Azurin, a small copper-binding electron carrier from Pseudomonadota, poses a problem of mixed chemistry. The site considered here is built from loops and helical segments, with leucine, isoleucine, valine and methionine side chains lying among amides and an aspartate. A binder has to cover the nonpolar surface without stranding the polar groups, which give up water when they are buried.

The target sequence is: MNRFLAAAALLGLAICGTAQGQECTQVIEGNDLIQWNVSEIRVSAACEEVTINLIHTGQLAANVMGHNWVLTTAADYMPLATVAAAAGPPEYLPTDDPRIIAATGMIGGGEETSVTFSLAGLEPGGAYTYFCSSPGHYVLMNGSFIIE

The starting design, a helical minibinder of 93 residues, is: DPEVARRARENLQALSRLDSKAEIRRYARESPGFTREMAREILRIIEEDGGGLLLALFEFSAAQLPSEEDRREYLRYKRNIENVIEVLREIAQ

Every structure and effect described here comes from a computational prediction, and none from measurement.

The first mutant is D70V, in helix 5 of the binder, where the aspartate hydrogen bonds to target N63 and lies against both N63 and V64. It comes out about level with the start in the prediction and is not kept. The valine has no lasting contact with azurin, and the binder adopts a different pose, so the tie says little about what the aspartate contributes in the original arrangement.

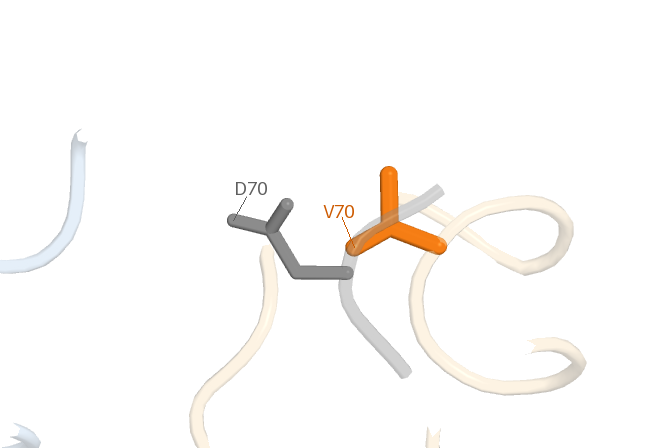
D70V, with the old binder laid onto the new pose, the old side chain gray and the new one orange; target residues, blue in the close-ups, are too distant to be drawn here. Dashes in these pictures mark polar contacts in a single prediction; the discussion ignores those that don't recur across predictions.

D49N changes a helix 3 aspartate that only grazes target L140. The mutant outperforms the start in silico and becomes the best design so far. The asparagine rests against target L33 and Q35 and hydrogen bonds to Q35, while binder L12 loses its contact with L33. A neutral amide is probably easier than a carboxylate to bury beside a leucine, and it can donate hydrogen bonds as well as accept them.

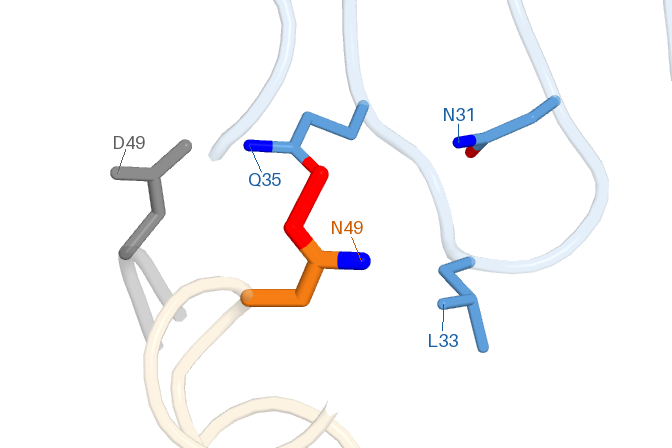
D49N, with the old binder laid onto the new pose, beside target N31, L33 and Q35.

With N49 in place, D70L replaces the binder aspartate that hydrogen bonds to target N63 and touches V64. It is predicted to weaken binding greatly and is dropped. The leucine still meets N63 but cannot hydrogen bond to it, and binder L54 gains a contact with target L140. Leaving the target amide against a nonpolar group may be the cost, one that the valine mutant perhaps avoids through its different pose.

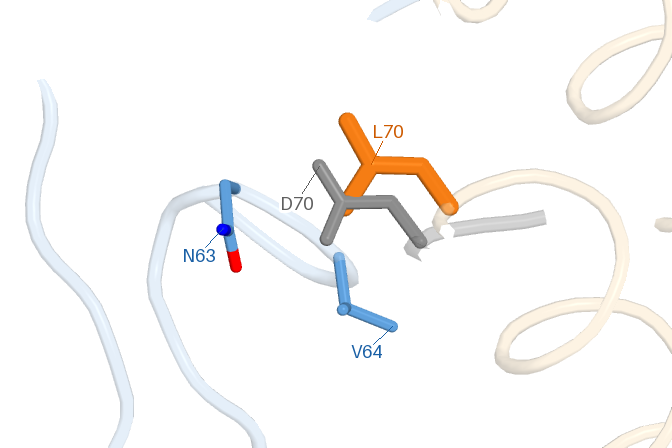
D70L next to target N63 and V64.

Q64E puts a negative charge on a helix 4 side chain that lies against target P135. This mutant comes out far behind the best design so far in the prediction. The glutamate keeps the proline contact, and binder L12 regains target L33, so the contacts do not explain the loss. One possibility is the cost of partly removing a charged group from water.

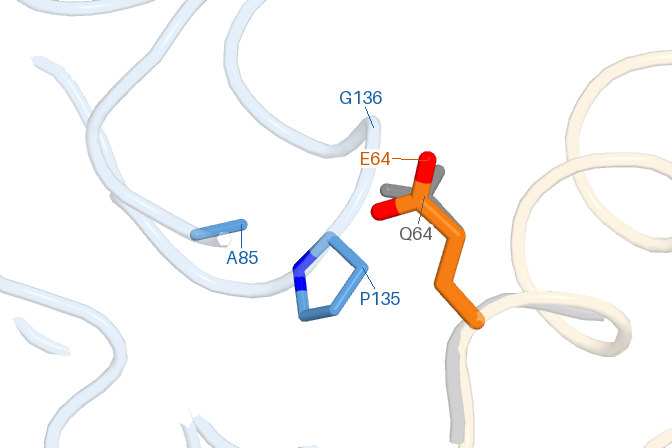
Q64E with target A85, P135 and G136.

Also in helix 4, L57E replaces a leucine nestled among target I34, G136, V139 and L140. The mutation is predicted to destabilize the complex severely. Glutamate still reaches I34, G136 and L140 but loses V139. None of these residues has a side chain that can pair with a carboxylate, which likely makes this an expensive place for a polar, charged group.

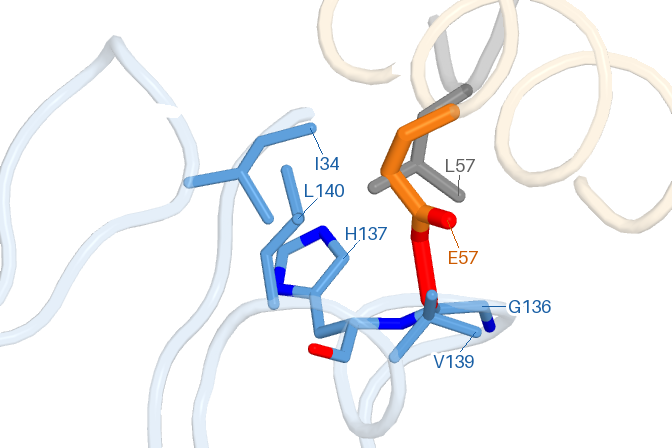
L57E among target I34, G136, H137, V139 and L140.

Q64R gives the binder a long, positive side chain in place of the glutamine on target P135. It underperforms in silico, and the glutamine stays. Arginine also touches P135, but binder E73 loses its contact with target V64. Since either charge does worse here, the negative one more so, the edge of this proline seems to suit a neutral neighbor.

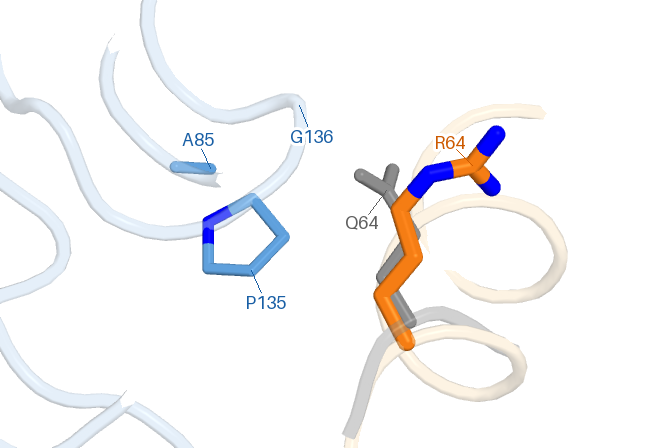
Q64R with target A85, P135 and G136.

In helix 1, R17Y replaces an arginine that lies along target Q59 and hydrogen bonds to it. The mutant is predicted to bind far better, so R17Y/D49N becomes the best design so far. The tyrosine contacts both target D32 and Q59 and hydrogen bonds to D32. Binder L12 and I81 now meet target L33, while binder Q13 leaves Q59. The rigid ring plausibly covers the target loops while holding its hydroxyl at the carboxylate, and the added packing around L33 may help too.

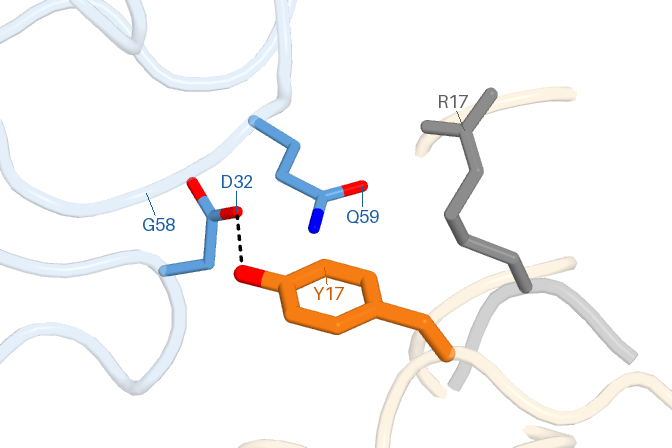
R17Y beside target D32, G58 and Q59.

V4L enlarges a residue near the beginning of helix 1 that has no persistent contact with azurin. The prediction is essentially unchanged, and valine is retained. The leucine does not engage the target either, as expected for a conservative change away from the interface.

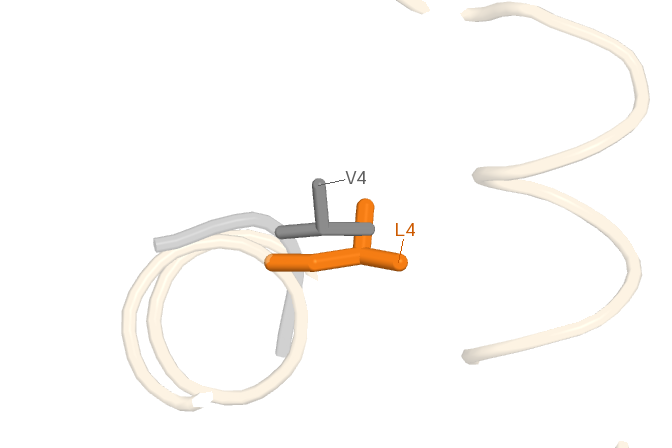
V4L, with no target residue near enough to be drawn.

Y17H puts a smaller ring in place of the binder tyrosine that touches target D32 and Q59 and hydrogen bonds to D32. It underperforms the best design so far by a wide margin in silico. Histidine keeps a hydrogen bond to D32 and the contact with Q59, but no longer packs against D32. A hydrogen bond alone therefore appears insufficient, and the size and reach of the phenol probably matter.

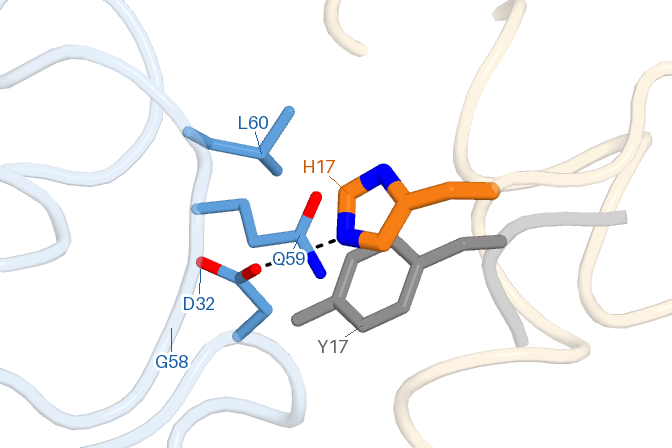
Y17H with target D32, G58, Q59 and L60.

Y17Q exchanges the same tyrosine, which spans target D32 and Q59, for a flexible amide. Binding is predicted to be much weaker, and the tyrosine stays. Glutamine hydrogen bonds to Q59 and gives up D32 entirely. Binder N49 also loses its hydrogen bond to target Q35, while binder L53 picks up target L140. Like the original arginine, glutamine engages only Q59, which supports the idea that this position benefits from packing against both loops.

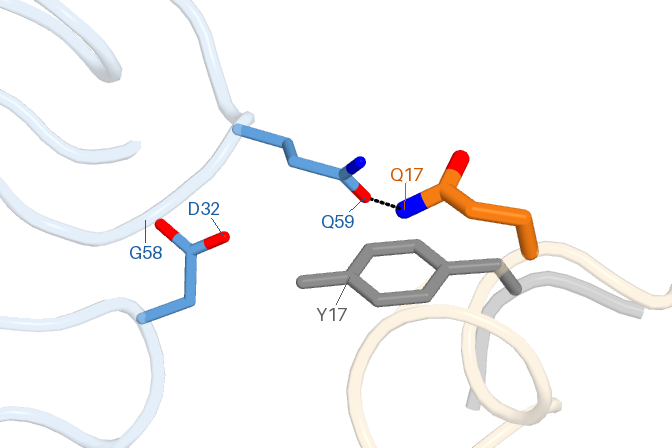
Y17Q beside target D32, G58 and Q59.

L65G removes a side chain from the binder loop between helices 4 and 5, where the leucine only brushes target N63, V64 and Y92. The mutant falls far behind in the prediction. Glycine makes no stable contact, and the pose shifts. Binder N49 trades target Q35 for L140, binder L54 loses target L33, and binder L53 and A56 gain target I34 and G136, respectively. Such widespread changes suggest that the leucine helps hold the helices in place, or that glycine makes the loop too flexible.

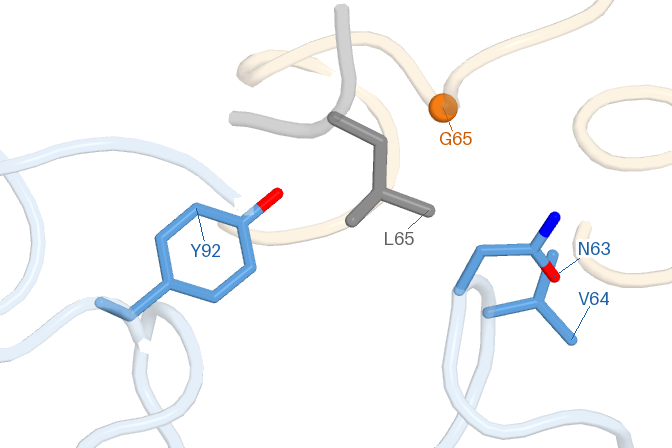
L65G near target N63, V64 and Y92.

L57Q places a neutral polar group where the binder leucine meets target I34, G136, V139 and L140. It is predicted to bind worse and is set aside. The glutamine retains only I34, the pose shifts, and the hydrogen bond from binder N49 to target Q35 disappears. Taken with the glutamate mutant, this suggests that the patch prefers a hydrocarbon side chain and that charge adds a further penalty, although the two mutants have different parents.

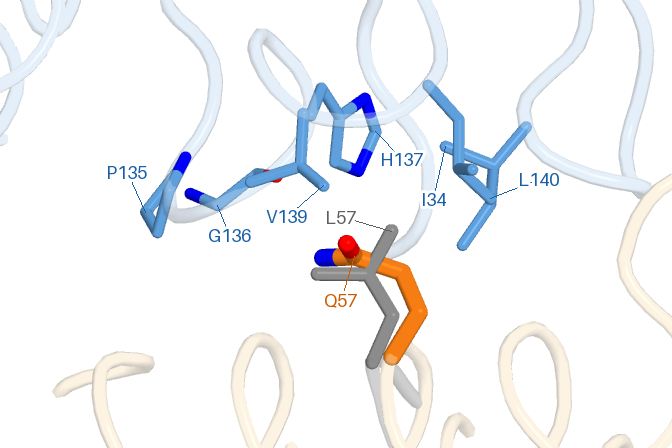
L57Q among target I34, P135, G136, H137, V139 and L140.

L54V shortens a helix 4 side chain that sits against target L33 and I34. The mutation is predicted to destabilize the complex substantially. Valine loses both partners and touches target L140 instead, and the hydrogen bond between binder N49 and target Q35 gives way to one involving the backbone. Being nonpolar seems insufficient here. Valine probably lacks the reach, and its branching close to the main chain is also less favorable in a helix.

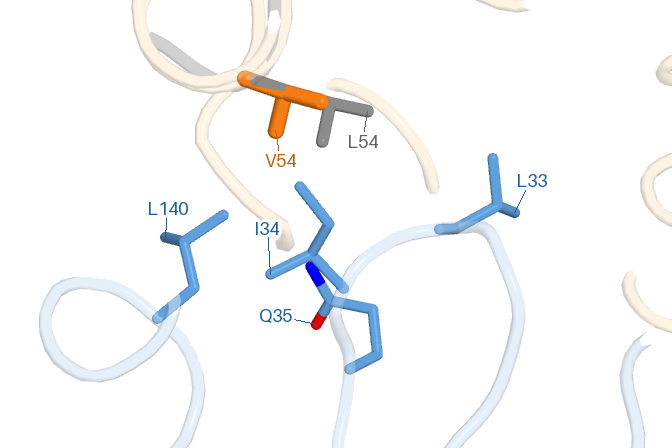
L54V with target L33, I34, Q35 and L140.

S61A deletes a helix 4 hydroxyl that hydrogen bonds to the backbone of target P135. The mutant roughly ties with the best design so far in silico and is not carried forward. Alanine makes only glancing contact with P135. The serine's hydrogen bond may do little more than repay the cost of taking its hydroxyl out of water.

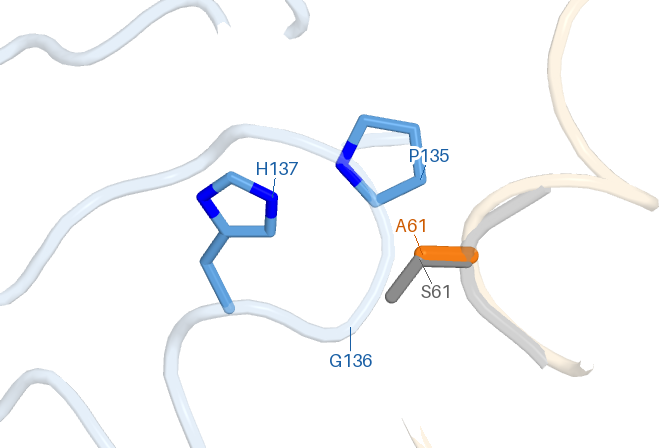
S61A next to target P135, G136 and H137.

L53K introduces a positive charge at a helix 4 position where leucine leans on target V139. Predicted binding is about the same, and leucine is kept. The lysine has no consistent partner on azurin and can presumably keep its charge in solvent.

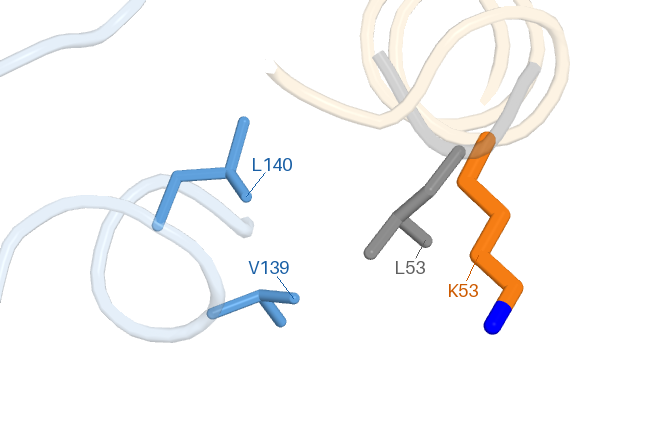
L53K near target V139 and L140.

L53A trims that same binder leucine, the one against target V139, to a methyl group. The prediction shows no real change, and the best design so far stands. Alanine makes no lasting target contact. Two very different replacements give up V139 without evident cost, so this contact looks peripheral.

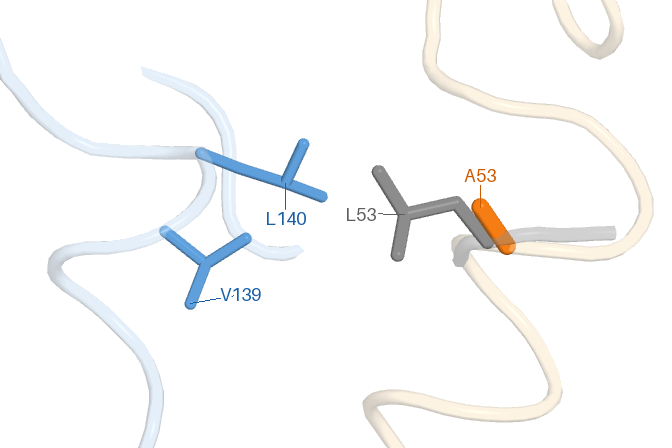
L53A near target V139 and L140.

In helix 5, Y74L replaces a tyrosine that lies against target V64 and M65 and hydrogen bonds to target H137. The mutant comes out ahead in the prediction and is carried forward. Leucine keeps only V64. Elsewhere, binder L54 gains target L140 and binder F60 gains target P135, while binder L57 loses target I34. The contacts at position 74 do not explain the gain by themselves, but a smaller side chain may let helix 4 settle more favorably.

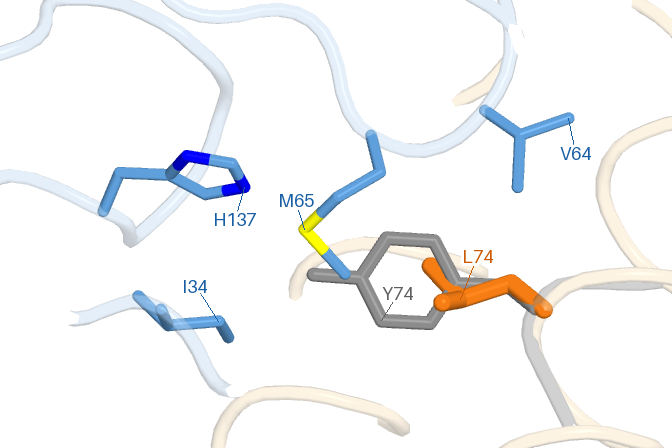
Y74L with target I34, V64, M65 and H137.

The best design overall is R17Y/D49N/Y74L. It is predicted to bind far better than the start, and its interface is modelled with confidence.

Its sequence is: DPEVARRARENLQALSYLDSKAEIRRYARESPGFTREMAREILRIIEENGGGLLLALFEFSAAQLPSEEDRRELLRYKRNIENVIEVLREIAQ

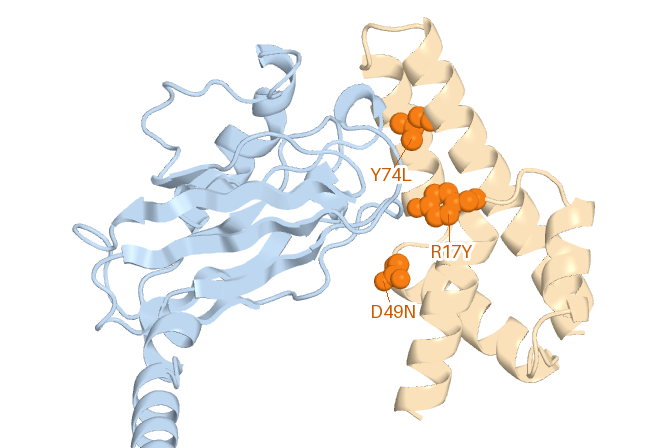
The whole final complex, with azurin pale blue, the binder pale orange and the side chains of R17Y/D49N/Y74L as orange spheres.

Against this site on azurin, the predictions favor a nonpolar center supplied by helix 4. Binder L54 covers target L33, I34 and L140, and binder L57 covers target G136, V139 and L140. Leucine does better than the shorter valine at 54, and better than a polar or charged side chain at 57. Binder F58, F60, Y77 and I81 extend this packing in the model, though no mutant tests them. At binder position 74, leucine against target V64 is preferred to tyrosine, even at the expense of a hydrogen bond.

Around that center, the predictions favor polar groups matched to their neighbors. These are tyrosine at binder position 17, spanning target D32 and Q59; asparagine at 49, hydrogen bonding to target Q35; and neutral glutamine at 64, beside target P135. Aspartate at binder position 70 is preferred to leucine next to target N63, although its hydrogen bond is absent from the final model and valine ties in a different pose. Binder positions 4, 53 and 61 tolerate the replacements tried. The changes the predictions argue against are polarity at 57, a shortened side chain at 54, either charge at 64, histidine or glutamine at 17, and glycine in the loop at 65.